Mutations in a nanobody designed against a long-chain-fatty-acid--CoA ligase

The target is a long-chain-fatty-acid--CoA ligase from environmental samples, possibly a single domain of it.

Target sequence: MAALGTKNRMGDEMDEFVEINGTRVEMAELAASVMSELLDRESCAPDDNFFLLGGDSLLAVTAARRLSQKAGRPVAAQDIFLNPTPDELGAFLRTTPVAAHQR

Starting nanobody, numbered sequentially along the chain: QVQLVESGGGLVQAGGSLRLSCAASGFTTNNYVTWWYRQAPGKEREWVAAIVVSIGKTWYADSVKGRFTISRDNAKNTVYLQMNSLKPEDTAVYYCNVFLPLSRFDYEDYWGQGTQVTVSA

Predicted structure:
Amino acid sequence: MAALGTKNRMGDEMDEFVEINGTRVEMAELAASVMSELLDRESCAPDDNFFLLGGDSLLAVTAARRLSQKAGRPVAAQDIFLNPTPDELGAFLRTTPVAAHQR
Amino acid sequence: QVQLVESGGGLVQAGGSLRLSCAASGFTTNNYVTWWYRQAPGKEREWVAAIVVSIGKTWYADSVKGRFTISRDNAKNTVYLQMNSLKPEDTAVYYCNVFLPLSRFDYEDYWGQGTQVTVSA
Repeated sequence: MAALGTKNRMGDEMDEFVEINGTRVEMAELAASVMSELLDRESCAPDDNFFLLGGDSLLAVTAARRLSQKAGRPVAAQDIFLNPTPDELGAFLRTTPVAAHQR
Repeated sequence: QVQLVESGGGLVQAGGSLRLSCAASGFTTNNYVTWWYRQAPGKEREWVAAIVVSIGKTWYADSVKGRFTISRDNAKNTVYLQMNSLKPEDTAVYYCNVFLPLSRFDYEDYWGQGTQVTVSA
């Protein structure tokens, strides 16, 4: 593993999980958590569409900001429109590069 | 400047059909989302259909699923809402909305002036 490969806490695949407060969280679960927080729901199922549950364009901007911060990856509102379910957005997050550090 | 013009509204009997159009001008990208909203008297505005114009991905509110179809004609920069099997509860002013992302967190948001749809029993 290159020098950057020590970011993972465990031996899981590098881009499937993120660590939140010492706990590994799958990208789809992270997406569902952000969606449920913004929609004031207890949970979102993997195939629940953010917009069908009451999301709108402005909440999508907020979701992108929170996901960018929590996943450490660039996320824009358009990515929410293209991937409106936790499963779809989680898959997008797993393939998105970690935010680049200047060298 | 950006302009949205809705058309195609009118009076129709229950069970009938209408096609609404939302013609956009003043920008050249297809990287935007068009929403159809409706607002009945005394009710909050609600969206009914949406399309990600660049790829044609769509979704519908449960109340219209199976009856309404949103589509696009990118050559005319126009989005359509085909409304079939209309019910009196579909009576509302219908608005198109364009959500145009400019960067990760910056966007522009445009609304048409609305077109009346009235469905009589």

All structures described here, and all gains or losses in binding, are computational estimates rather than measurements.

Under Phe99→Met and Phe105→Tyr, both in CDR3, the predicted affinity of the starting binder moves sharply downward. Phe99 originally rests against target Ser57, Val61, Ala77 and Phe81, and Phe105 against target Ala64 and Arg65. The mutant cannot be placed reliably on the target. A flexible methionine may fill the site less well than a flat ring, although the added hydroxyl at 105 could also contribute.

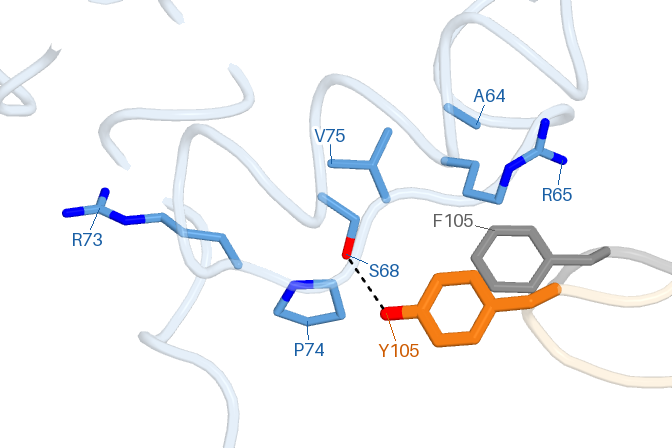
Phe105→Tyr near target Ala64, Arg65 and Pro74, with the old side chain gray, the new one orange and target residues blue. The close-ups each come from a single predicted structure, whose polar contacts are dashed; the text goes by what most predictions agree on, which may be fewer bonds.

Lys57→Ala in CDR2 and Arg104→Tyr in CDR3 together strongly disfavor predicted binding. In the starting design, Lys57 hydrogen-bonds to the backbone of target Leu82, touches Pro84 and forms a salt bridge with Glu88, while Arg104 lies on target Pro74 and Ala76. No dependable binding mode emerges. Alanine can make neither of the lysine's polar interactions, which may account for part of the loss.

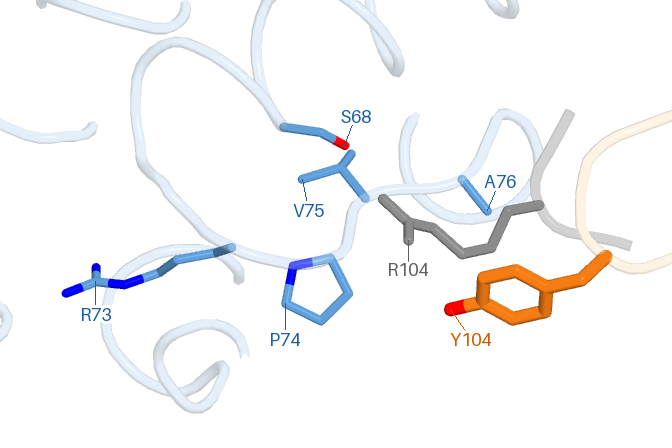
Arg104→Tyr, laid onto the earlier design's pose, near target Pro74, Val75 and Ala76.

With Asn31→His in CDR1 and Arg104→Val, modelled binding suffers greatly. Asn31 normally hydrogen-bonds to target Gln78, and the mutant's position on the target is uncertain. Histidine may not reproduce that bond's geometry, and valine may be too short to reach the target loop at Pro74 and Ala76. The starting design is retained.

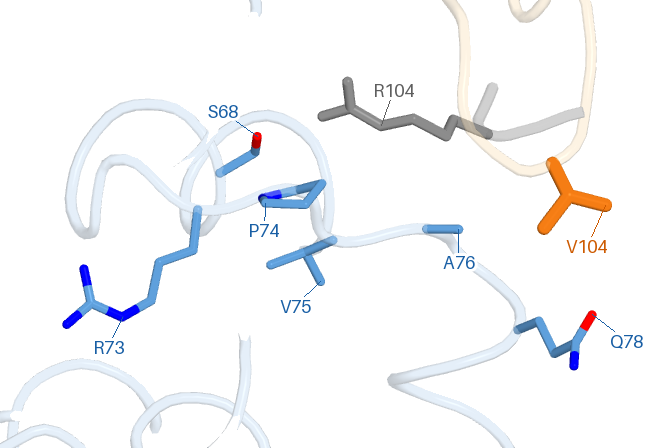
Arg104→Val near target Pro74, Val75, Ala76 and Gln78.

For the binder in complex with the target, Arg104→Tyr with Phe105→Tyr is predicted to be an affinity-enhancing change. Tyr104 lies on target Pro74 and Val75, where arginine met Pro74 and Ala76. Tyr105 only grazes target Arg65, giving up the phenylalanine's packing there and on Ala64. A broad ring at 104 plausibly suits this nonpolar stretch of loop, though neither mutation is isolated. Each appeared earlier in a much weaker mutant, which casts suspicion on their partners, Phe99→Met and Lys57→Ala. Both tyrosines are carried forward, and this becomes the best design so far.

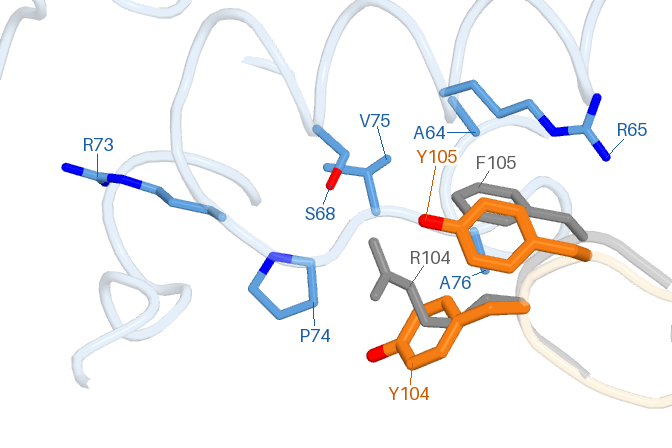
Arg104→Tyr and Phe105→Tyr near target Ala64, Arg65, Pro74 and Val75.

Carrying Lys57→Glu and the CDR3 mutation Tyr107→Arg, the binder is expected to interact far more weakly than the best design so far. The model finds no convincing pose. Glutamate puts a negative charge where lysine paired with target Glu88, and arginine brings a positive one to the hydrophobic helix residues Leu58 and Val61 of the target, previously covered by Tyr107. Either mismatch could be responsible.

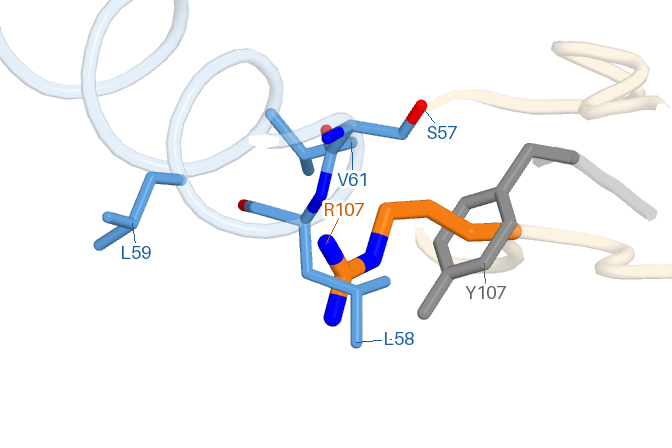
Tyr107→Arg, laid onto the earlier design's pose, near target Leu58 and Val61.

When the binder is modified through Asn31→Ile and Phe99→Met, its computed affinity falls steeply. Its placement becomes unreliable. Isoleucine cannot keep the hydrogen bond from Asn31 to target Gln78, and methionine removes the ring that sat against target Ser57, Val61 and Phe81. The recurrence of Met99 in a much weaker mutant suggests that the ring matters.

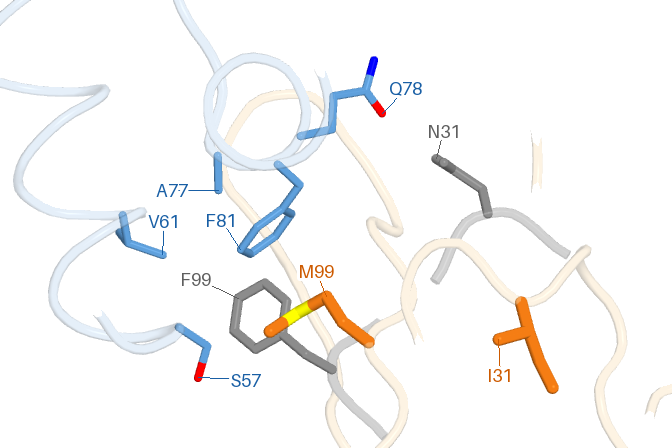
Phe99→Met and Asn31→Ile near target Ser57, Val61, Gln78 and Phe81.

Under Ile55→Phe and Trp59→Val, both in CDR2, predicted affinity drops a long way. Ile55 ordinarily contacts target Leu82, and Trp59 covers target Phe51 and Leu52, but the mutant has no well-defined position. Valine offers much less surface than tryptophan and probably leaves that hydrophobic patch exposed, while phenylalanine may crowd Leu82.

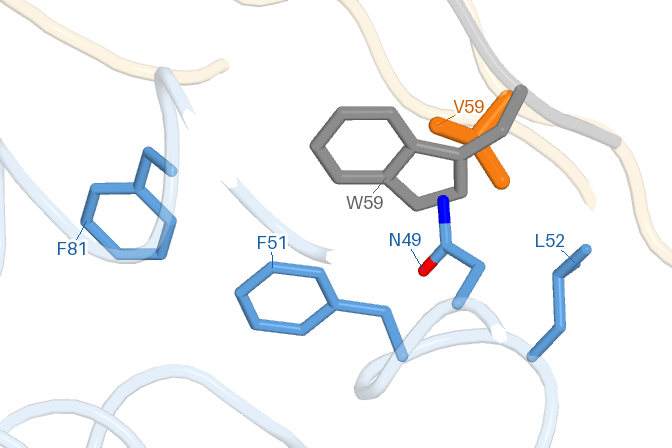
Trp59→Val, laid onto the earlier design's pose, near target Asn49, Phe51, Leu52 and Phe81.

Lys57→Ala, paired with Pro101→Ala in CDR3, disfavors binding in the model. Ala57 makes no persistent contact, so the interactions with the target's Leu82 backbone and Glu88 disappear. Ala101 only brushes target Gln78, against which proline was packed. Both truncations remove contacts, and losing proline may also loosen the loop.

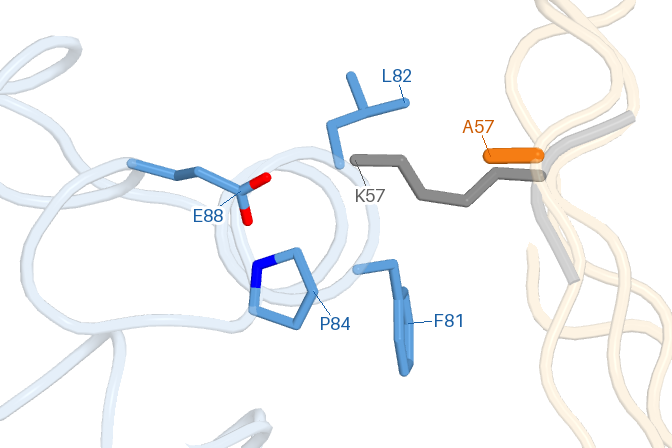
Lys57→Ala near target Phe81, Leu82, Pro84 and Glu88.

With Trp35→Thr in CDR1 and Lys57→Met, predicted binding suffers severely. Trp35 normally both packs against target Phe51 and hydrogen-bonds to target Ser57, and threonine is probably too small to do both. Methionine approaches lysine in length but lacks the amino group that engages the target's Leu82 backbone and Glu88. No trustworthy pose is available to separate these effects.

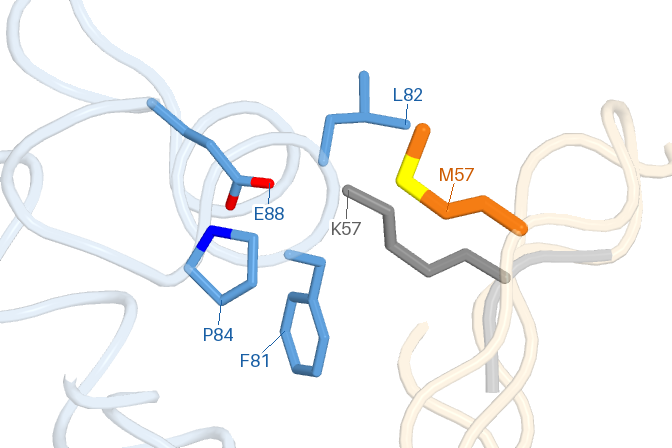
Lys57→Met near target Phe81, Leu82, Pro84 and Glu88.

The Ile55→Met and Lys57→His variant is computed to be affinity-reducing. Its binding mode is unresolved, so the new contacts are unknown. Methionine remains hydrophobic but may sit less snugly than isoleucine on target Leu82. Histidine, shorter than lysine and mostly uncharged, seems a poor substitute toward the same residue's backbone and target Glu88.

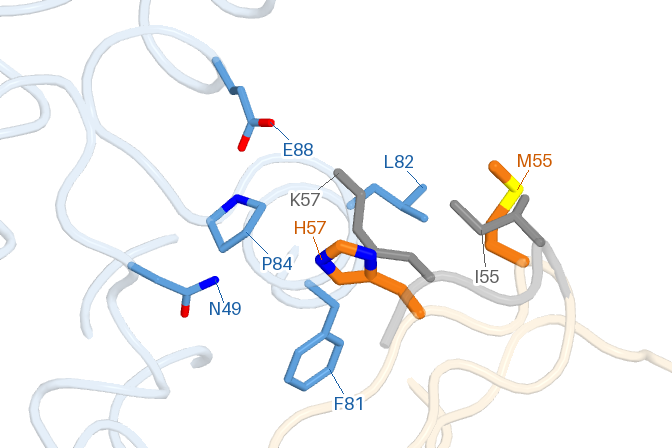
Lys57→His and Ile55→Met near target Phe81, Leu82, Pro84 and Glu88.

Carrying Asn31→Arg and Phe99→Leu, the binder forms a much weaker predicted interaction than the best design so far. The complex is not modelled with confidence. Arginine is much longer than the asparagine that bonded to target Gln78. Leucine, like methionine, keeps position 99 nonpolar but offers no aromatic face to target Val61 and Phe81, hinting that hydrophobicity alone is insufficient there.

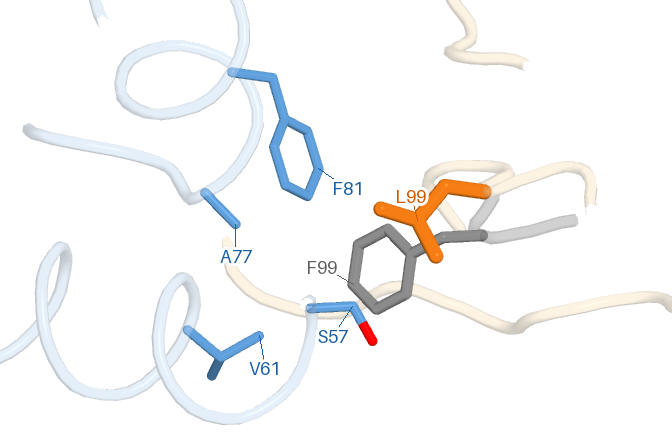
Phe99→Leu near target Ser57, Val61, Ala77 and Phe81.

When Tyr105→Gly and Tyr107→Phe are introduced, expected affinity falls. Locally, little seems to be lost: Gly105 makes a backbone hydrogen bond to target Arg65, which tyrosine scarcely reached, and Phe107 still covers target Leu58 and Val61. However, binder Tyr104 lifts off target Pro74 and Val75, and binder Trp59 leaves target Leu52. Glycine may make CDR3 too flexible to hold its neighbor in place.

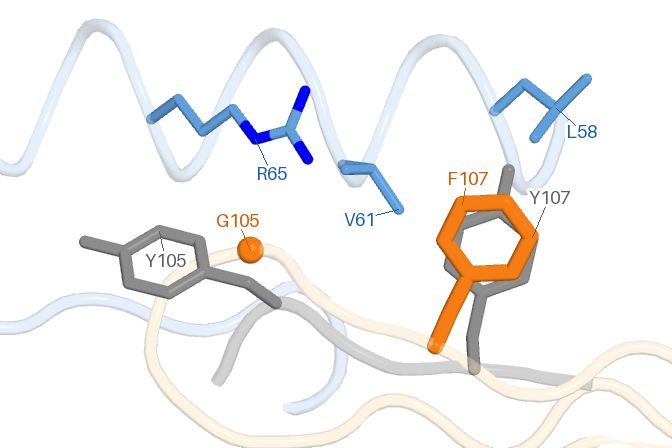
Tyr107→Phe and Tyr105→Gly near target Leu58, Val61 and Arg65.

Under Val33→Ile in CDR1 and Tyr104→Met, modelled affinity moves downward. Ile33 contacts target Phe81 as valine did. Met104 keeps target Pro74 and Val75, adds Ala76 and forms a backbone-to-backbone hydrogen bond with Ala77. Binder Trp35, Trp59 and Tyr105 gain packing on target Phe81, Pro84 and Ala64, respectively, while binder Tyr107 loses target Leu58. These mostly added contacts do not explain the decline, and the two-tyrosine mutant remains the best design so far.

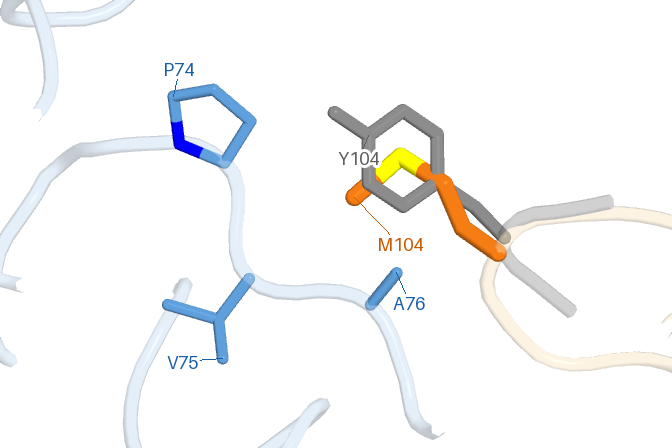
Tyr104→Met near target Pro74, Val75 and Ala76.

Asn30→Asp in CDR1 and Pro101→Leu together strongly favor predicted binding. Position 30 has no lasting target contact in either form, and Leu101 packs against target Gln78 as proline did. The differences lie elsewhere: binder Tyr104 gains hydrogen bonds to the backbone of target Pro74 and Ala76, and binder Trp35 now touches target Asp56. Meanwhile, binder Asn31 loses its bond to target Gln78, framework Trp47 leaves target Phe51, and Lys57 loses its salt bridge with target Glu88. Leucine may let CDR3 settle more closely on the target loop, but a contribution from Asp30 cannot be excluded. Both mutations are kept in the new best design so far.

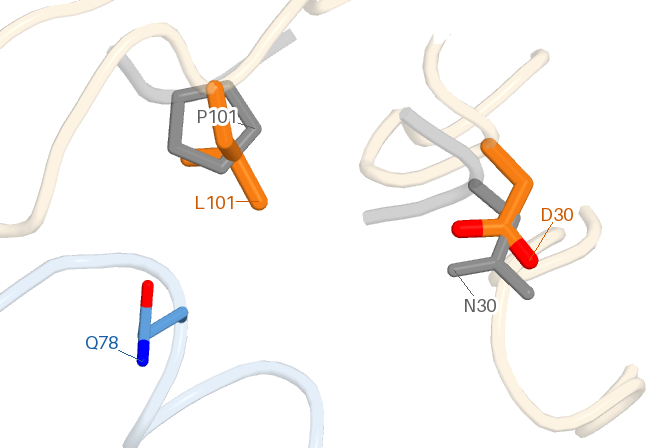
Pro101→Leu and Asn30→Asp with target Gln78.

With Trp59→Arg and Tyr107→Leu, computed binding suffers heavily. Trp59 by now spans target Asn49, Phe51, Leu52 and Pro84, and Tyr107 still covers target Leu58 and Val61. The mutant yields no credible pose. Arginine is probably ill suited to the mostly nonpolar patch at 59, and leucine may cover too little of the helix opposite 107.

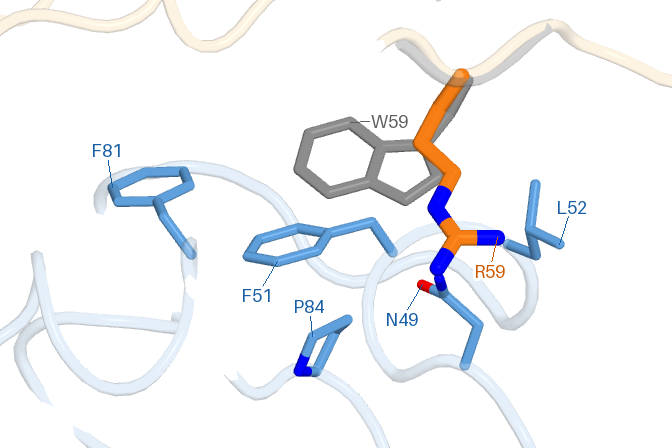
Trp59→Arg, laid onto the earlier design's pose, near target Asn49, Phe51, Leu52 and Pro84.

The Lys57→Arg and Phe99→Leu variant is predicted to be strongly affinity-reducing. It cannot be positioned reliably. Arginine preserves the charge, though its bulkier tip may not reproduce the bond to the target's Leu82 backbone. Leucine again removes the ring from target Ser57, Val61, Ala77 and Phe81. A large loss despite so conservative a partner adds to the case for phenylalanine at 99.

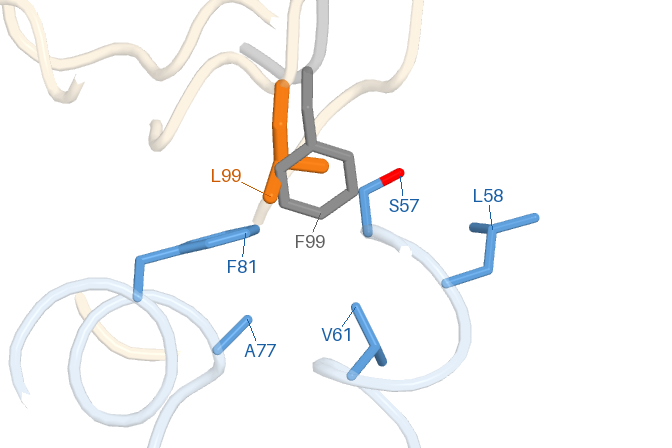
Phe99→Leu near target Ser57, Val61, Ala77 and Phe81.

Carrying Val33→Asn and Leu101→Ala, the binder is modelled as interacting far more weakly than the best design so far. Its binding mode is uncertain. Asparagine places a polar amide where valine met the ring of target Phe81, and alanine removes most of the side chain resting on target Gln78. Both plausibly cost packing.

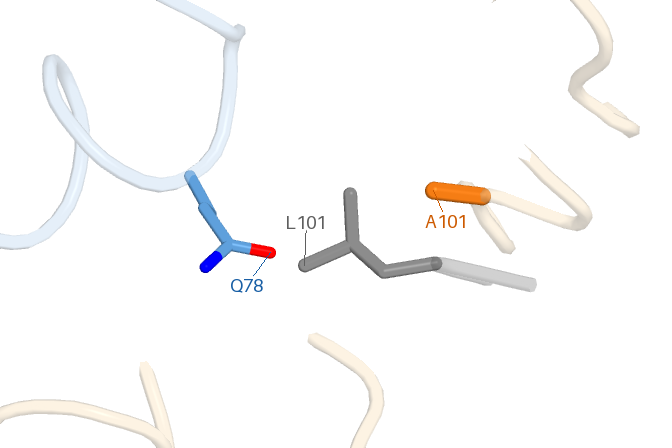
Leu101→Ala, laid onto the earlier design's pose, near target Gln78.

When the binder is modified through Val33→Thr and Tyr107→Phe, its predicted affinity falls sharply. No firm pose results. Threonine resembles valine in shape but brings a hydroxyl toward target Phe81, which may be unfavorable. Phe107 preserved the contacts with target Leu58 and Val61 earlier, but that mutant also lost ground, so the tyrosine hydroxyl may matter too.

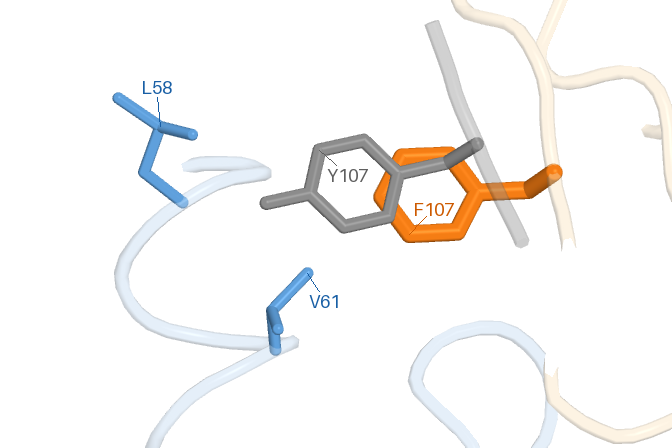
Tyr107→Phe near target Leu58 and Val61.

Under Tyr104→Phe and Tyr107→Lys, expected affinity moves far downward. In the best design so far, Tyr104 lies along target Pro74, Val75, Ala76, Gln78 and Asp79, hydrogen-bonding to Asp79 and to the backbone from Pro74 through Ala76. Phenylalanine cannot make any bond that relies on the hydroxyl, and lysine brings a charge to target Leu58 and Val61. The mutant is not placed with confidence, and either change could account for the loss.

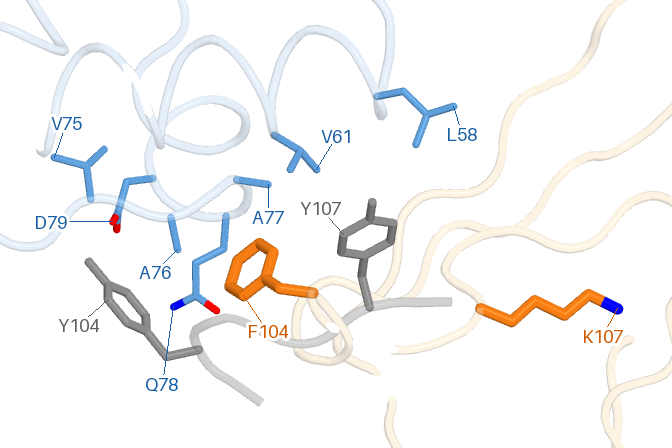
Tyr104→Phe and Tyr107→Lys, laid onto the earlier design's pose, near target Leu58, Val61, Ala76 and Asp79.

The best design overall carries Asn30→Asp, Pro101→Leu, Arg104→Tyr and Phe105→Tyr. It is predicted to bind far better than the starting nanobody, and its interface is modelled with moderate confidence.

Final sequence: QVQLVESGGGLVQAGGSLRLSCAASGFTTDNYVTWWYRQAPGKEREWVAAIVVSIGKTWYADSVKGRFTISRDNAKNTVYLQMNSLKPEDTAVYYCNVFLLLSYYDYEDYWGQGTQVTVSA

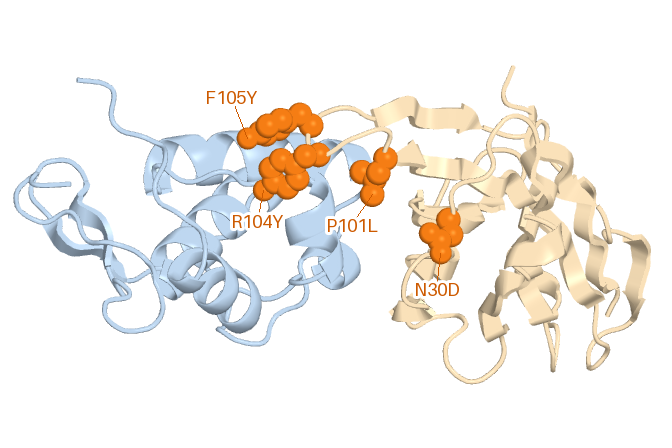
The whole final complex, with the target pale blue, the binder pale orange and side chains that differ from the start as orange spheres.

The predictions favor a largely aromatic and hydrophobic binder surface, although every mutation is made in a pair and single-site preferences remain inferences. Target Phe81 is met by binder Val33, Val52 and Phe99, the last also reaching target Ser57, Val61 and Ala77. Binder Trp35 and Trp59 cover target Phe51, with Trp35 bonding to target Ser57 and Trp59 joining Trp47 on target Leu52. Binder Tyr107 covers target Leu58 and Val61, while Ile55 packs on target Leu82 and Lys57 bonds to its backbone. The target segment from Pro74 to Asp79 appears to suit a ring that can also hydrogen-bond, supplied by binder Tyr104 and flanked by Leu101 on target Gln78 and Tyr105 on target Ala76. Asp30 accompanies the largest predicted gain without a stable contact of its own.

The predictions argue against aliphatic replacements at binder position 99, smaller or charged residues in place of Trp35, Trp59 or Tyr107, polar residues at 33, alanine at 101 and glycine at 105. They also favor keeping Lys57, even though its salt bridge is absent from the best design, since every mutant that replaces it is computed to bind less well.